A protein surface rich in arginine and lysine poses a problem of compensation: a binder that covers these charges must replace the water around them with suitable partners, while also fitting the aromatic and polar groups in between. The target here, a winged helix-turn-helix protein from Methanobrevibacter (possibly a single domain of it), presented such a surface.

Target sequence: MDNSVKYILKSSYRVRVLQAIGHDVKTPSQIAKDSSVLNNHISRTLRQLYENDLIELINPEMHCGRLYRLTEKGLVVLSIINNESVQ

Starting design, a 79-residue minibinder: SLENMTPLEQTQRLNAAADAAEREGTERAKRELRSVLATLIPMFGLADRIKASSTVDDITDLVFEQLDKEVAAYRAANQ

Here is the predicted structure of the unmutated complex.
């Protein structure tokens, strides 16, 4: 868990995307809008979070309109980051 | 050359290299990505922000973060 927190904190894109998804289910376009991360960075950031088990696809068989949510691991990391950011 | 490009052109070049390395996964594509990073890192003085534990993804994000700032500054100076 500590390694996942350090991983997220190494990139502002990872922090912003994790926070933008929060407890919701969102498309990549919604995540880009809510995170203020430029569209050209979104795909890479989502792949990074997915490969680290921090987000999951709700319906992996869909080819368009993909929906993401935080995994249980992702929610724990989010909680830690929000408490550390608030202090 | 990459050094003579605008910040937006440099961003587009890095995005293409990162995308190719991800999609193709070949050693050639990965070497090309590392070459782009090796040029931009010293240009922006980022060497001291790279740790032994930093992955290529970490370094790529670091360079993109700097390029986002450079693009914003370039646009403000040229409005």
């Amino acid at each position: 868990m500590d390694n996942s927190v350090k991983y997220i904190l190494k990139s502002s894109y990872r922090v912003r995307v994790l926070q933008a998804i929060g407890h919701d289910v969102k498309t990549p376009s919604q995540i880009a809008k809510d995170s203020s991360v430029l569209n050209n960075h979104i795909s890479r950031t989502l792949r990074q979070l997915y490969e680290n088990d921090l987000i999951e696809l709700i319906n992996p068989e869909m080819h368009c309109g993909r929906l993401y949510r935080l995994t249980e691991k992702g929610l724990v990391v989010l909680s830690i980051i929000n408490n550390e950011s608030v202090q | 050359s990459l050094e003579n490009m605008t910040p937006l052109e440099q961003t587009q070049r890095l995005n293409a290299a990162a995308d190719a390395a991800e999609r193709e996964g070949t050693e050639r594509a990965k070497r090309e990505l590392r070459s782009v990073l090796a040029t931009l890192i010293p240009m922006f003085g980022l060497a001291d922000r790279i740790k032994a534990s930093s992955t290529v993804d970490d370094i790529t994000d670091l360079v993109f973060e700097q390029l986002d700032k450079e693009v914003a500054a370039y646009r403000a100076a040229n409005q």

All structures and outcomes described here were computed, and none was tested in the laboratory.

The starting binder engaged the target mainly through helix 3. Binder residues D57, D58 and D61 formed salt bridges within the target's basic patch of K10, R14, R44 and R47, while F64, E65 and D68 gathered around target Y13. Binder E22 in helix 1 also paired with target R47. Each mutant was made from, and compared with, the best design at that point, called the template.

## Mutant 1: R75→K

The change R75→K was computed to be about neutral, and the template was kept. Neither side chain made a lasting contact with the target from this helix 3 position, and the exchange preserved the positive charge.

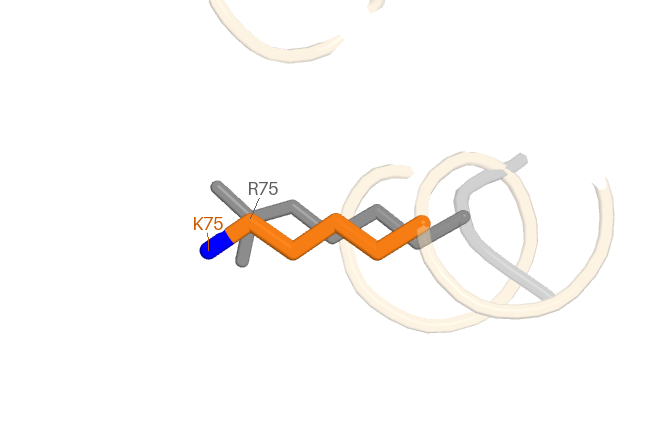
The R75→K site, with the old side chain in gray and the new one in orange; target residues, blue in close-ups, are too distant to appear here. In every panel, a dashed line is a polar contact in that particular model; the discussion ignores those that don't recur across predictions.

## Mutant 2: F64→M and E65→D

Together, F64→M and E65→D in helix 3 were disfavored by the calculation. F64 had rested against target Y13, H41 and R44, while E65 had hydrogen-bonded to the side chain and backbone of target S12. The mutant could not be placed reliably on the target. Loss of the ring, the shorter reach of aspartate, or both may have been responsible.

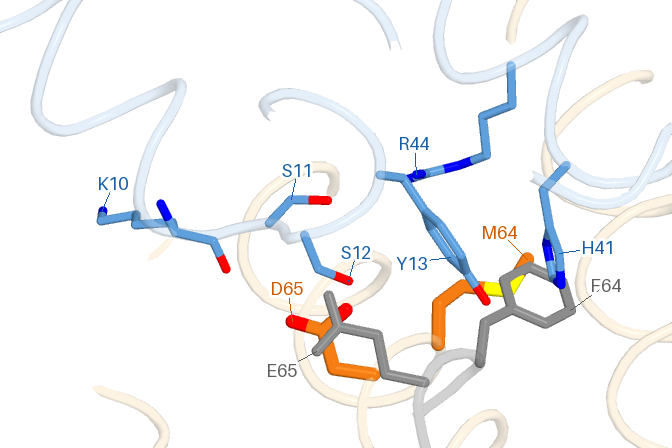
F64→M and E65→D, with target K10, S11, S12, Y13, H41 and R44.

## Mutant 3: D68→T

D68→T was computed to be unfavorable. The helix 3 aspartate had formed hydrogen bonds with target Y13 and H41, and no dependable binding mode emerged without it. Threonine's hydroxyl probably could not stand in for the carboxylate.

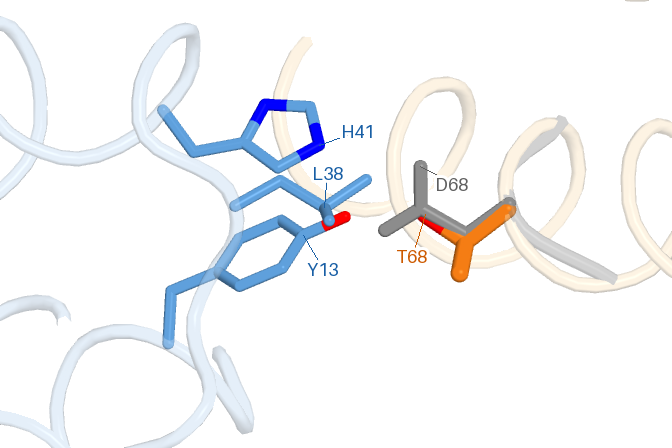
D68→T laid onto the template's pose, with target Y13, L38 and H41.

## Mutant 4: D57→P

For D57→P, the computed effect was unfavorable. D57 had formed a salt bridge with target R47 and lain against Q48; the mutant's placement was uncertain. Proline removes both the charge and the backbone amide hydrogen, so it may have disturbed helix 3 as well as the ion pair.

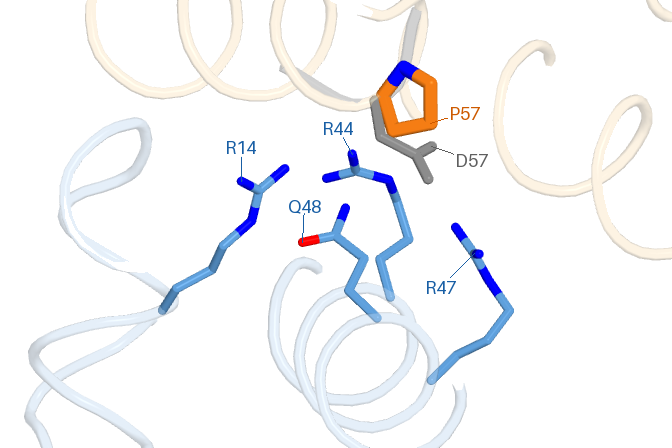
D57→P laid onto the template's pose, with target R14, R44, R47 and Q48.

## Mutant 5: D68→I

The change D68→I was disfavored by the calculation, which found no convincing complex. An isoleucine side chain cannot hydrogen-bond to target Y13 or H41, and nonpolar bulk beside these rings was apparently no substitute.

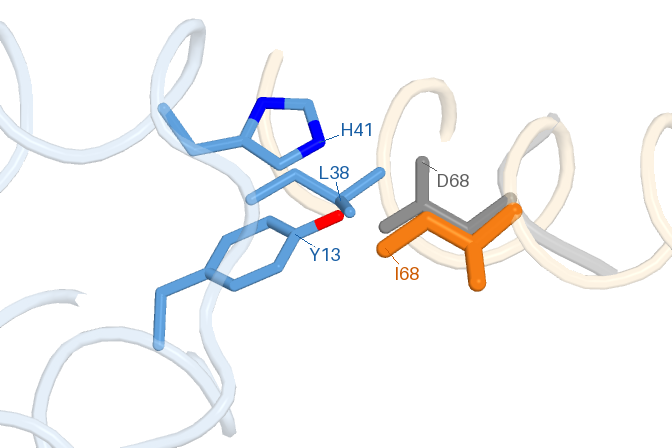
D68→I superposed on the template's pose, with target Y13, L38 and H41.

## Mutant 6: D57→T

D57→T was computed to be unfavorable and left the binding mode unresolved. Threonine retains the backbone amide hydrogen that proline lacks, so the two results pointed to a shared defect, most plausibly the missing charge opposite target R47.

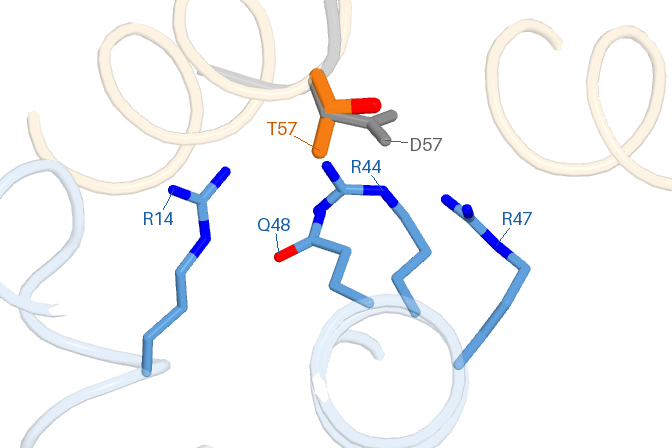
D57→T superposed on the template's pose, with target R14, R44, R47 and Q48.

## Mutant 7: D68→N

With D68→N, the computed outcome was unfavorable, and no reliable complex was obtained. Asparagine has nearly the shape of aspartate and can still form hydrogen bonds. Taken with threonine and isoleucine, it suggested that the charged carboxylate itself mattered beside target Y13 and H41.

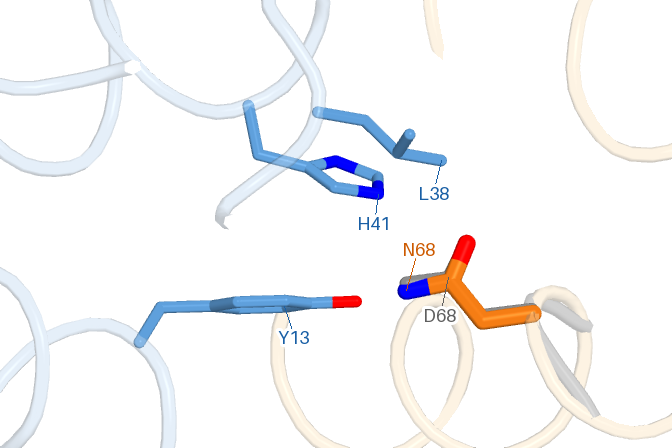
D68→N laid onto the template's pose, with target Y13, L38 and H41.

## Mutant 8: S54→W

S54→W was strongly favored by the calculation, and this mutant became the template. In the loop before helix 3, serine had made no persistent target contact. Tryptophan only grazed target K10, and the hydrogen bond from binder S53 to K10 was lost. An indole can shelter the aliphatic part of a lysine or steady a loop, but so light a contact did not explain the size of the gain.

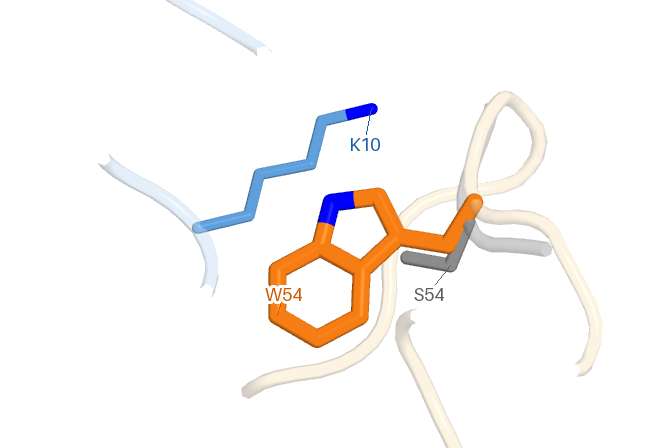
S54→W, with target K10.

## Mutant 9: T11→S and R49→K

The pair T11→S and R49→K was computed to be unfavorable. T11 in helix 1 had brushed target N40, which serine no longer did, and loop position 49 had no stable target contact in either form. These small differences offered little explanation, and neither change was tested alone.

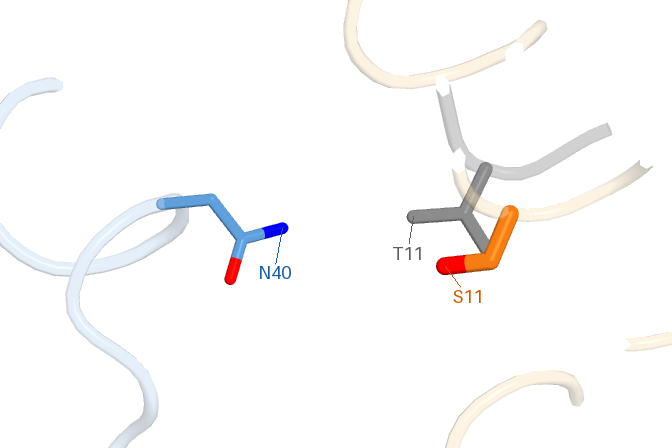
T11→S, with target N40.

## Mutant 10: F64→M

Made alone on the W54 template, F64→M was strongly disfavored by the calculation, with no well-defined complex. Methionine is hydrophobic but flexible, and probably could not reproduce the flat face that phenylalanine offered to target Y13, H41 and R44.

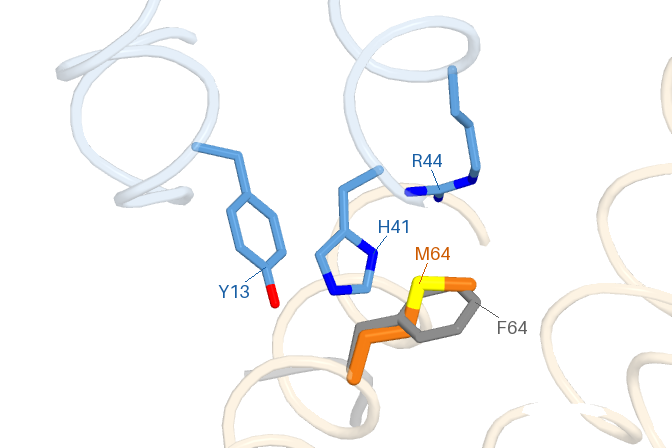
F64→M, with target Y13, H41 and R44.

## Mutant 11: F64→D

F64→D was computed to be highly unfavorable, and the binder's position became uncertain. Although a carboxylate could in principle pair with target R44, this spot appeared to need the ring's packing more than another negative charge.

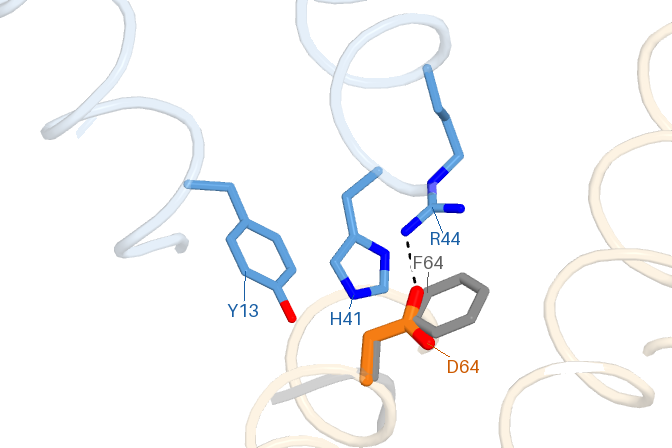
F64→D, with target Y13, H41 and R44.

## Mutant 12: A16→S and Y74→A

In combination, A16→S in helix 1 and Y74→A in helix 3 were disfavored by the calculation. Neither position consistently touched the target before or after, so the contacts gave no explanation. An effect on the binder's own fold was possible.

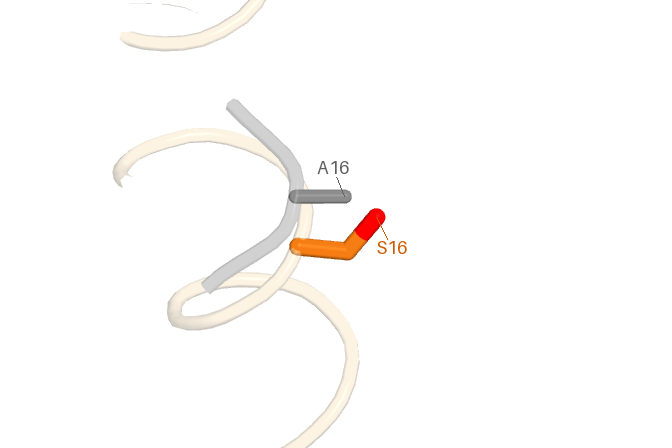
A16→S, with no target residue near enough to be drawn.

## Mutant 13: E22→A and D57→E

For E22→A with D57→E, the computed effect was highly unfavorable. Both original residues had formed salt bridges with target R47, and the mutant had no trustworthy placement. Alanine removed a partner of that arginine, while the longer glutamate may have fitted poorly or approached the like charge of target E51, already close to D57. The two effects could not be separated.

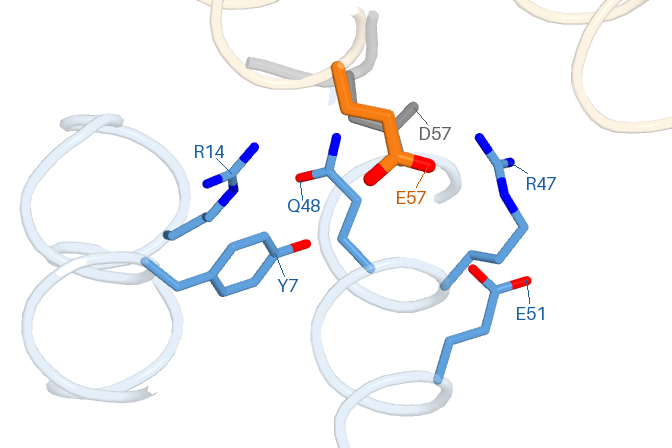
D57→E, with target Y7, R14, R47, Q48 and E51.

## Mutant 14: F64→R

The change F64→R was strongly disfavored by the calculation and gave no credible binding mode. Besides removing the ring from target Y13 and H41, it would have put a positive charge beside target R44, where repulsion was likely.

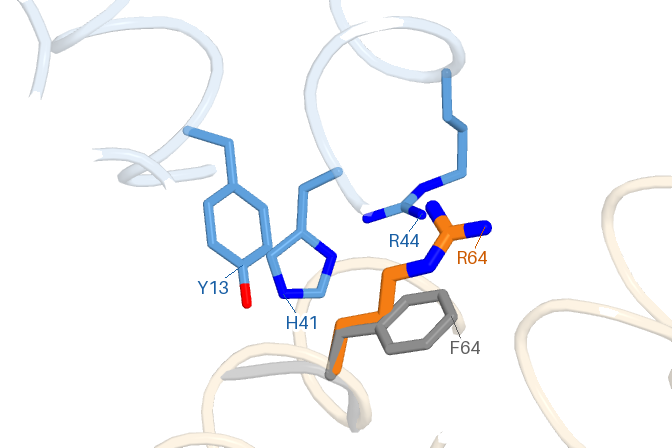
F64→R laid onto the template's pose, with target Y13, H41 and R44.

## Mutant 15: D57→F

D57→F was computed to be highly unfavorable, leaving the complex poorly defined. A phenyl ring can stack on arginine, but here it seemed no better able than proline or threonine to replace the salt bridge to target R47.

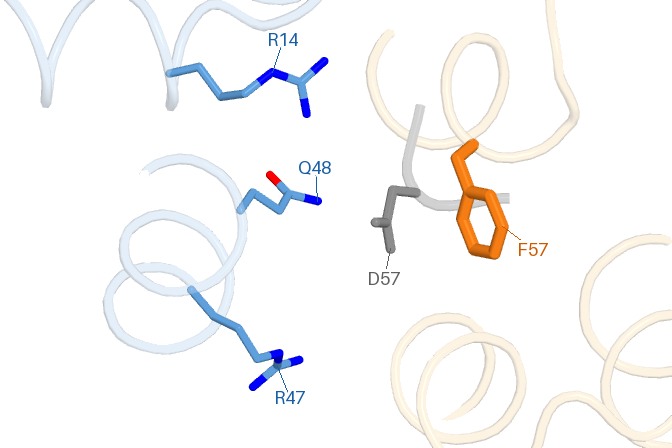
D57→F, with target R14, R47 and Q48.

## Mutant 16: F64→Q

With F64→Q, the computed outcome was highly unfavorable, and the binder could not be positioned with confidence. A neutral amide thus joined the flexible nonpolar, acidic and basic replacements, all consistent with a need for an aromatic ring against target Y13, H41 and R44.

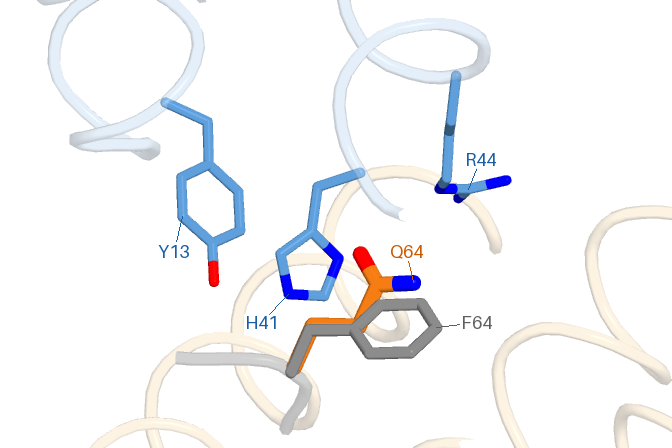
F64→Q, with target Y13, H41 and R44.

## Mutant 17: D61→R

D61→R was strongly disfavored by the calculation. From helix 3, D61 had bridged target R14 and R44, hydrogen-bonded to S11 and rested against Y13. No reliable arrangement was found after the charge reversal, which presumably turned attraction to those arginines into repulsion.

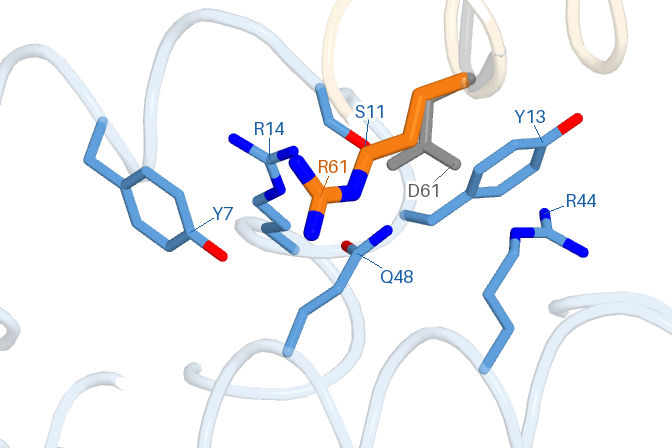
D61→R superposed on the template's pose, with target Y7, S11, Y13, R14, R44 and Q48.

## Mutant 18: N15→H and S53→D

Together, N15→H and S53→D were computed to be favorable, and both were carried forward. In helix 1, N15 had simply lain against target N40; histidine kept that contact, hydrogen-bonded to the N40 backbone and reached target H41. Loop residue 53 only skimmed target K10 before and after, although its new charge may have suited the basic surroundings. Elsewhere, binder D57 gained a salt bridge and a backbone hydrogen bond with target R44, and binder T60 settled against the same arginine. Neither change could be credited alone.

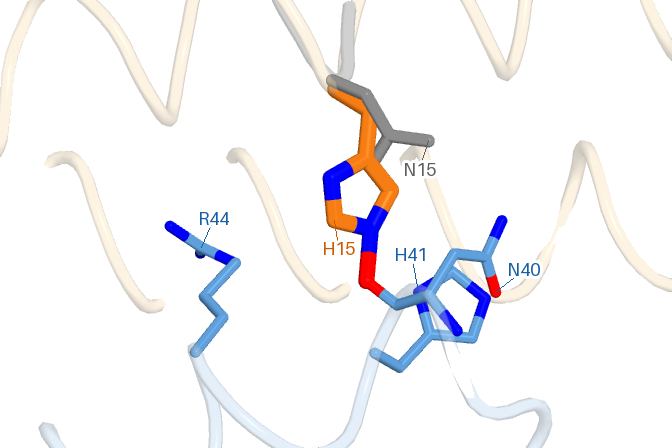
N15→H, with target N40, H41 and R44.

## The final design and the target's preferences

The best design carried N15→H, S53→D and S54→W. It was strongly favored over the start, and its interface, in which binder W54 now lay against target K10, was predicted with confidence.

Final sequence: SLENMTPLEQTQRLHAAADAAEREGTERAKRELRSVLATLIPMFGLADRIKADWTVDDITDLVFEQLDKEVAAYRAANQ

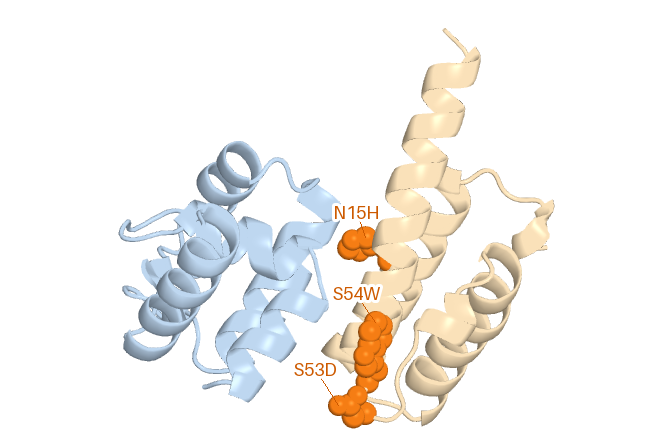
The final complex, with the target in pale blue, the binder in pale orange and the side chains that differ from the start as orange spheres.

The predictions favored an acidic face on helix 3 surrounding an aromatic residue. Aspartate was preferred at binder position 57, facing target R44 and R47; at 61, between target R14 and R44; and at 68, beside target Y13 and H41. Phenylalanine at 64, against target Y13, H41 and R44, outperformed every replacement tried. Binder E22, D58 and E65 supplied further salt bridges or hydrogen bonds, although none was tested alone.

At the margins, the calculation favored tryptophan at 54, near target K10, and the combination of histidine at 15, against target N40 and H41, with aspartate at 53. The changes to avoid, according to the predictions, were neutralizing D57 or D68, reversing the charge of D61, and exchanging F64 for a nonaromatic side chain.